Biochemist: The target is a DUF433 domain-containing protein from the Terrabacteria group.

Target sequence: MDAHPGIIFRPGPGGRRAGLPGGPDVWEVVRVLRDIEARDEAAIEKTAKLTGLAVYQARTAARYYQEFTNEVDAWIAEVDRQAEEAYPHRTAR

Starting nanobody, numbered sequentially: QVQLVETGGGLVQAGGSLRLSCAASGNNVSKFTMGWFRQAPGKQRELVAAITSDGDTDYADSVKGRFTISRDNTKGSVYLQMNSLKPEDTAVYYCAALSLSPGSLGWAYWGRGTQVTVSS

The predicted pose of the binder on its target:
Amino acid sequence: MDAHPGIIFRPGPGGRRAGLPGGPDVWEVVRVLRDIEARDEAAIEKTAKLTGLAVYQARTAARYYQEFTNEVDAWIAEVDRQAEEAYPHRTAR
Amino acid sequence: QVQLVETGGGLVQAGGSLRLSCAASGNNVSKFTMGWFRQAPGKQRELVAAITSDGDTDYADSVKGRFTISRDNTKGSVYLQMNSLKPEDTAVYYCAALSLSPGSLGWAYWGRGTQVTVSS
């Protein structure tokens, strides 16, 4: 069983929802991170800069995403689907 | 609520310049991180440039050195100065505002976009 320091799990409609204690959910941080054209540590540092998160918080979210990519992507896809149904507007794809 | 309206798009020859403007209105607009995204037909949107409330900037590698984001909090405006334009820069450009609220982090507010077309 892998350790996930700095991650808490919240309940959600699709099952567990990873998050930062006292901070955003992992999927929220990853959406910002995925919009950044950098890779690895550069993307983490830019994400922290843009969001005001500490670098260690952004890194924690990124490391969780690295291990549970499908879980986090599924959350993002579901959130995007619900947003398209409620508020159709011009976004990527 | 925040409303964003982009202007300044158009047709320009490669090597040319354009300046996009984003009029941002709403409560506490000056406290938002602001960004310019672009989306070409058939491609995913991409973040081109961002500027924090403190004035820190970030750029996609593809535009670094050519594009400059700036903001004027007195006017509630955000700008994208685009120099040395290439045909690959052709896209609809969107202004966006990043919500920093706990539990709702993300690019929550979007303009309708302005077309930029760079001819060879």

Structural biologist: Every structure and binding effect here is computed and would need an experiment to confirm it.

Biochemist: The first round is Leu105→Asn, in the nanobody's CDR3. What happens?

Structural biologist: It is predicted to bind worse. Leu105 rests against the target's Pro24, Glu28, Val29 and Thr51, and its backbone hydrogen-bonds to Glu28. The variant cannot be placed reliably, but a polar amide probably suits this largely nonpolar patch poorly.

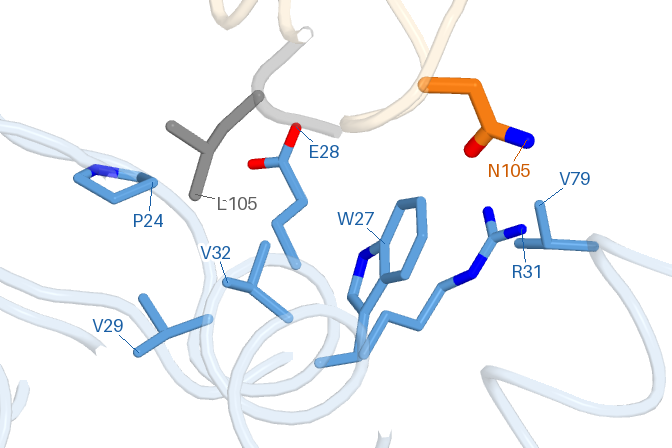
Leu105→Asn, overlaid on the earlier pose near target Pro24, Glu28 and Val29, with the old side chain gray, the new one orange and target residues blue. These views use one predicted model apiece and draw its polar contacts as dashes; some don't hold up in repeat predictions, and the text doesn't count them.

Biochemist: What about Asp58→Ser, in CDR2?

Structural biologist: That is predicted to be neutral. Asp58 forms salt bridges with the target's Lys46 and Lys49, whereas serine only grazes Lys46 and Leu50. A new backbone hydrogen bond from the binder's Tyr59 to Lys46 may compensate.

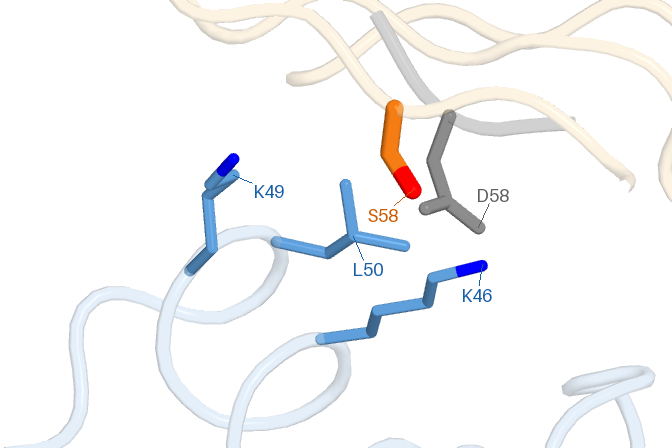
Asp58→Ser beside target Lys46, Lys49 and Leu50.

Biochemist: And Leu98→Ile, in CDR3?

Structural biologist: It is expected to hurt. Leu98 lies against the target's Leu50 and Thr51, while the isoleucine variant has no dependable placement. Both residues are hydrophobic, so branching nearer the backbone may be the difficulty.

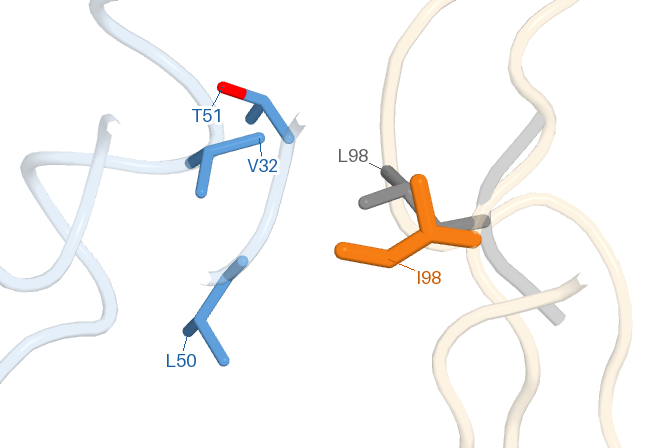
Leu98→Ile with target Val32, Leu50 and Thr51.

Biochemist: How does Trp107→Gly fare, further along that loop?

Structural biologist: It is predicted to impair binding severely, leaving the complex uncertain. Trp107 only brushes the target's Asp35, so its contacts don't explain this. Perhaps the ring supports CDR3 and glycine lets the loop loosen.

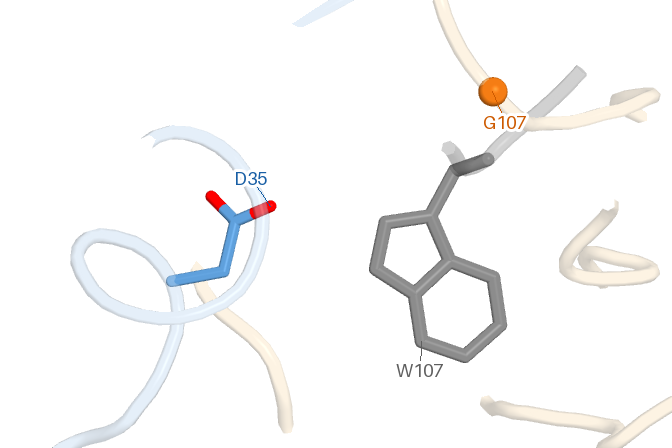
Trp107→Gly, overlaid on the earlier pose near target Asp35.

Biochemist: What does Asp58→Leu do?

Structural biologist: It is predicted to be harmless, with no gain either. Leucine trades the salt bridges for packing against the target's Lys46 and Leu50, while the binder's Leu47, Ala50 and Thr52 each lose a contact. The charge seems dispensable, and the starting design remains the baseline.

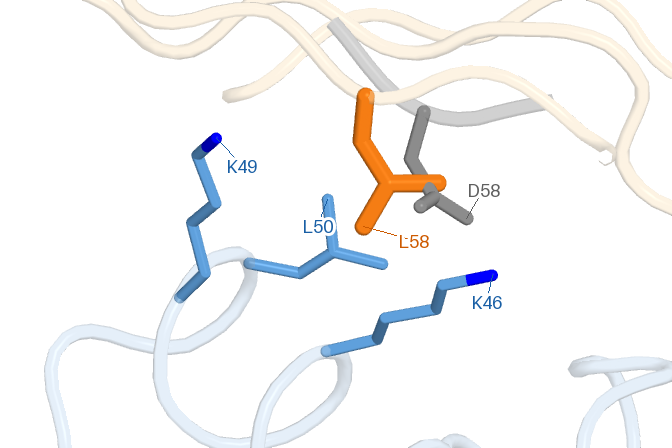
Asp58→Leu among target Lys46, Lys49 and Leu50.

Biochemist: And Leu105→Phe?

Structural biologist: This one is predicted to improve binding and becomes the baseline. Phenylalanine keeps leucine's partners and the backbone bond to Glu28. The binder's Leu98 now reaches the target's Val32, although Ser104 loses its own backbone bond to Glu28. The broader ring plausibly fills the patch better.

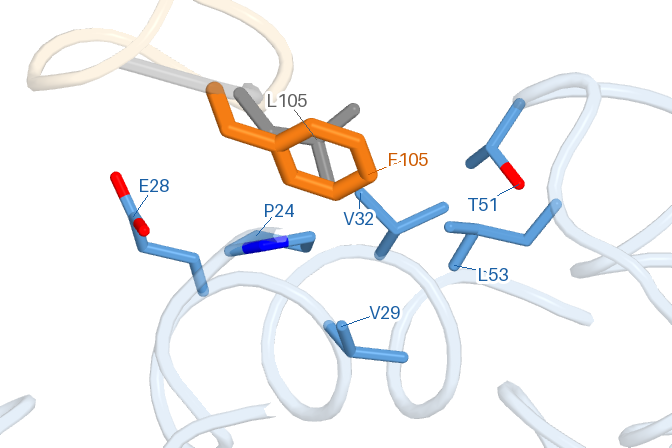
Leu105→Phe with target Pro24, Glu28, Val29 and Thr51.

Biochemist: Then what about Phe105→His?

Structural biologist: It is predicted to be strongly deleterious, and no trustworthy arrangement emerges. Histidine is aromatic too, but smaller and more polar, which suggests that the target's Pro24 and Val29 need a hydrophobic partner more than a ring as such.

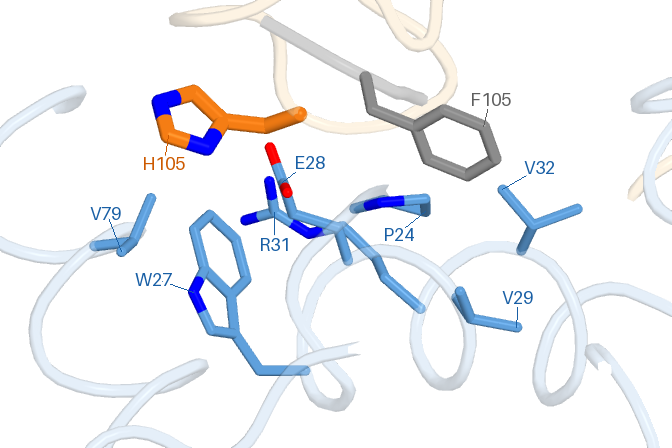
Phe105→His, overlaid on the earlier pose near target Pro24, Glu28 and Val29.

Biochemist: What comes of Asp58→Glu?

Structural biologist: The predicted effect is neutral. In this baseline, Asp58 pairs only with the target's Lys46. The longer glutamate bridges to both Lys46 and Lys49 and touches Leu50, yet brings no clear benefit. Exposed salt bridges often add little, because water competes for the charges.

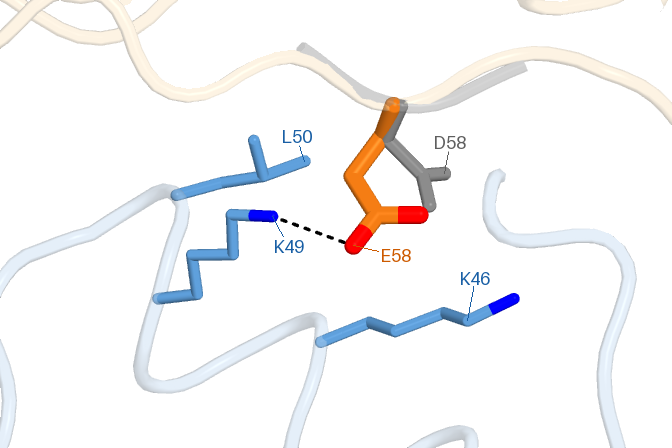
Asp58→Glu beside target Lys46, Lys49 and Leu50.

Biochemist: Over in CDR1, how does Thr33→Met do?

Structural biologist: It is expected to hurt badly. Thr33 sits against the target's Leu50 and hydrogen-bonds to its backbone. The variant's position is unresolved, but methionine lacks the hydroxyl and may be too long for the space.

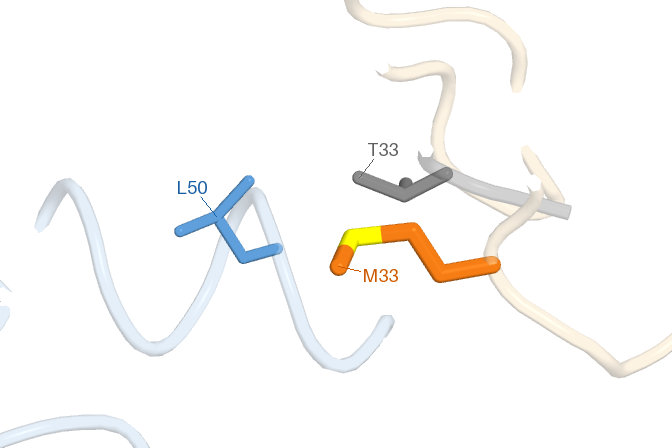
Thr33→Met next to target Leu50.

Biochemist: And Phe105→Ser?

Structural biologist: That is predicted to bind far worse, with no reliable docking. A small, polar serine presumably cannot replace the ring's packing against the target's Pro24, Glu28, Val29 and Thr51.

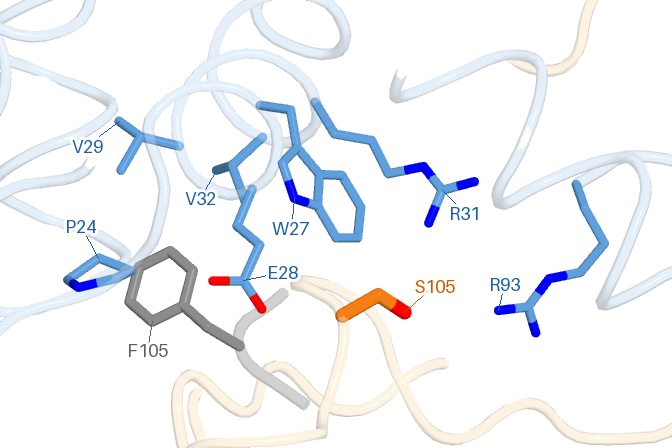
Phe105→Ser, overlaid on the earlier pose near target Pro24, Glu28 and Val29.

Biochemist: What does Asp58→Tyr give?

Structural biologist: It is predicted to be beneficial, so it joins Phe105 in the baseline. Tyrosine gives up the salt bridge to the target's Lys46 but still lies against that residue, meets Ile36 and Leu50, and hydrogen-bonds to the backbone of Glu37. Serine, leucine and glutamate reach neither Ile36 nor Glu37, so that extra reach may be what counts.

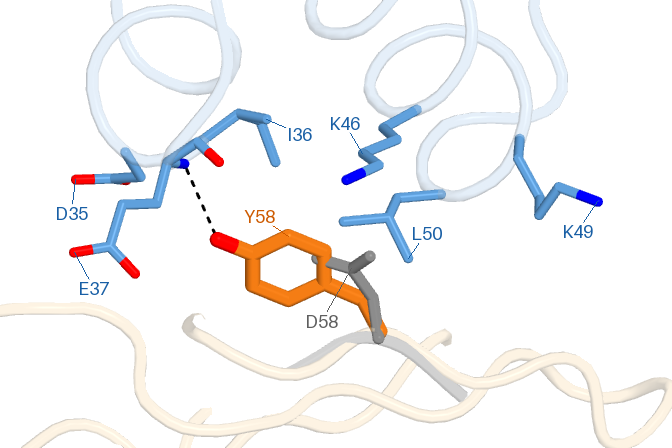
Asp58→Tyr with target Ile36, Glu37, Lys46 and Leu50.

Biochemist: How about Leu100→Val, in CDR3?

Structural biologist: It is expected to help, and the baseline takes it on. Both side chains touch the target's Thr51, so the contacts offer no explanation. The shorter valine might simply fit the loop more comfortably.

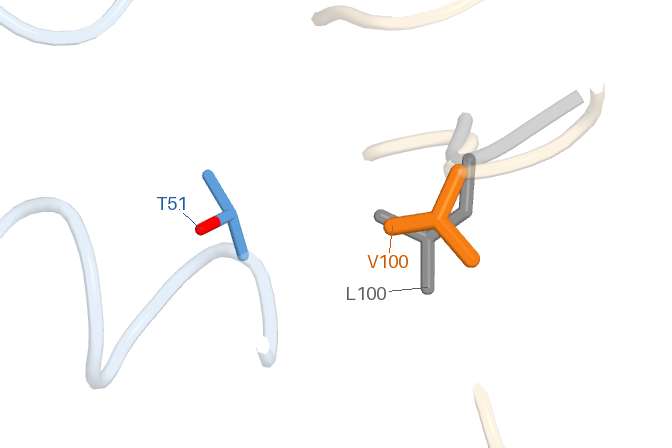
Leu100→Val next to target Thr51.

Biochemist: And Ala50→Ile, in CDR2?

Structural biologist: That substitution is predicted to be very harmful. Isoleucine touches the target's Leu50 just as alanine does, but the binder's Thr52 loses Lys49 and its Leu98 loses Val32. The added bulk probably holds the surfaces apart.

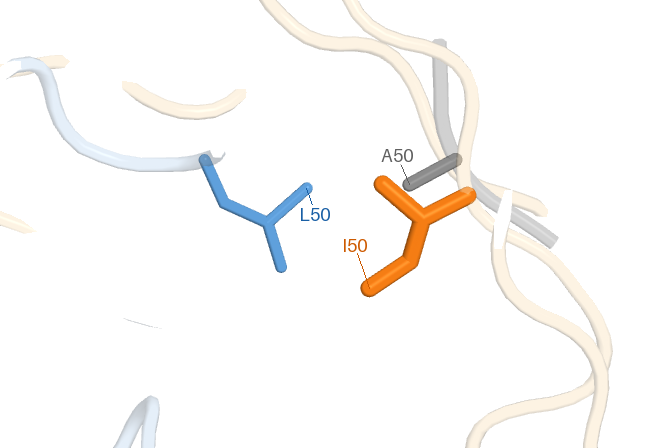
Ala50→Ile against target Leu50.

Biochemist: What does Phe105→Ser do with Tyr58 and Val100 in place?

Structural biologist: Again it is predicted to bind much worse. The ring in this baseline contacts the target's Pro24, Glu28, Val29, Thr51 and Leu53, whereas serine meets only Trp27. The nanobody shifts, bringing its Val100 against Pro24. The gains elsewhere apparently cannot replace this anchor.

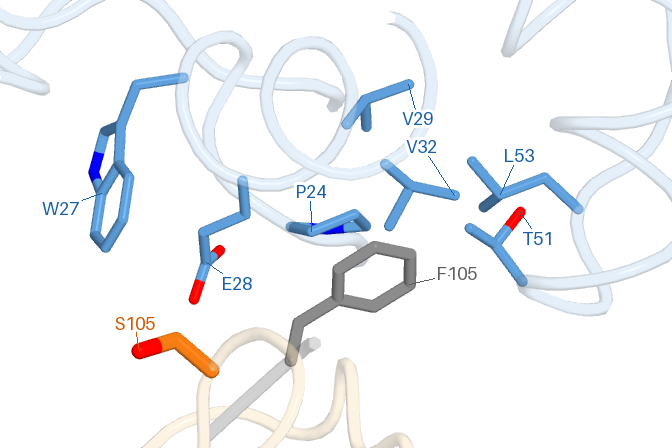
Phe105→Ser with target Pro24, Trp27, Glu28, Val29, Thr51 and Leu53.

Biochemist: What about Thr33→Glu?

Structural biologist: It is predicted to impair binding sharply. Glutamate still touches the target's Leu50 but loses the bond to its backbone. The binder's Ala50 and Thr52 also come away from Leu50, and Phe105 from Leu53. New hydrogen bonds, from the binder's Thr57 to Lys46 and Trp107 to Asp35, seem insufficient to compensate.

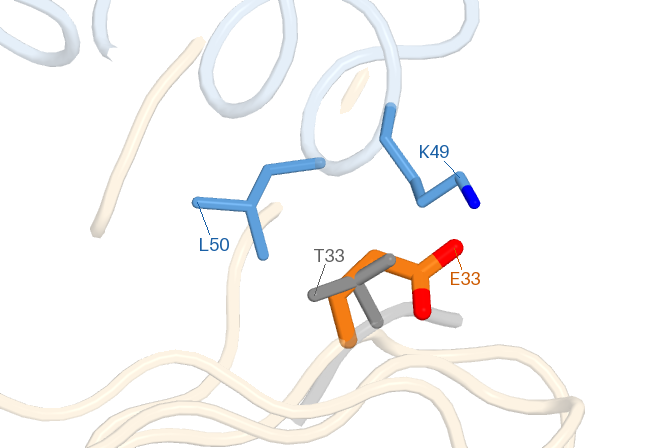
Thr33→Glu near target Lys49 and Leu50.

Biochemist: And Thr33→Lys?

Structural biologist: This is expected to hurt greatly, and the binding mode is left uncertain. Long side chains fare poorly here whether neutral, negative or positive, which points to threonine's compact shape and its hydrogen bond to the target's Leu50.

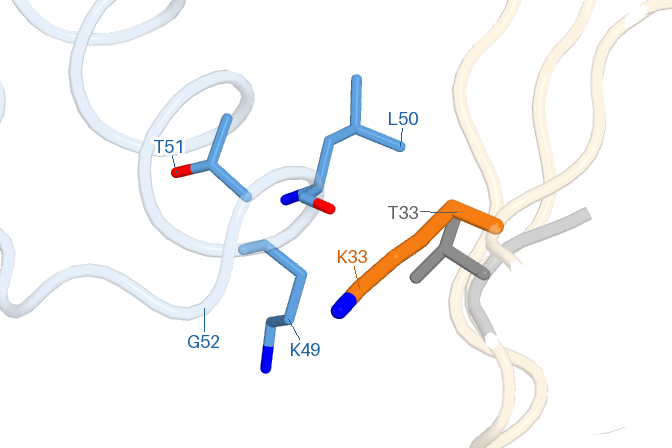
Thr33→Lys near target Lys49, Leu50 and Thr51.

Biochemist: Which design comes out best overall?

Structural biologist: The one carrying Asp58→Tyr + Leu100→Val + Leu105→Phe. It is predicted to bind far better than the start, with moderate confidence in the modelled interface.

Its sequence: QVQLVETGGGLVQAGGSLRLSCAASGNNVSKFTMGWFRQAPGKQRELVAAITSDGDTYYADSVKGRFTISRDNTKGSVYLQMNSLKPEDTAVYYCAALSVSPGSFGWAYWGRGTQVTVSS

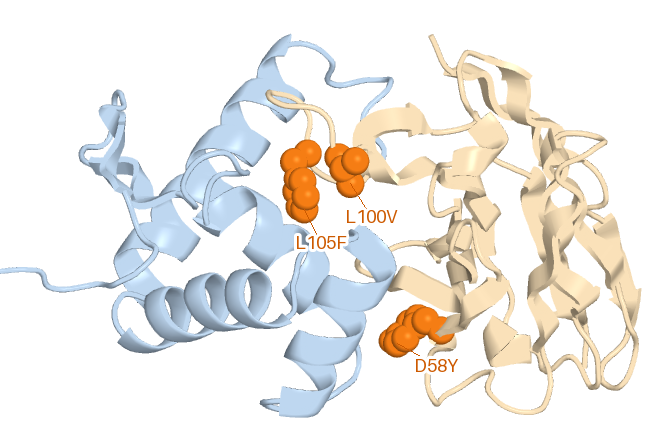
The final complex, with the target pale blue, the binder pale orange and the side chains that differ from the start as orange spheres.

Biochemist: So what does this target want from a binder?

Structural biologist: The predictions favor a large hydrophobic side chain at binder position 105, best of those tried phenylalanine, against the target's Pro24, Glu28, Val29, Thr51 and Leu53. Around the target's Leu50 they favor a close fit, with Thr33 bonding to the backbone, a small Ala50, and Leu98 extending to Val32 and Thr51. At binder position 58, a tyrosine reaching Ile36 and the Glu37 backbone is preferred to charge pairing with the lysines, and at 100 valine is preferred to leucine. The binder substitutions to avoid are polar residues at 105, long ones at 33, isoleucine at 50 or 98, and glycine in place of Trp107.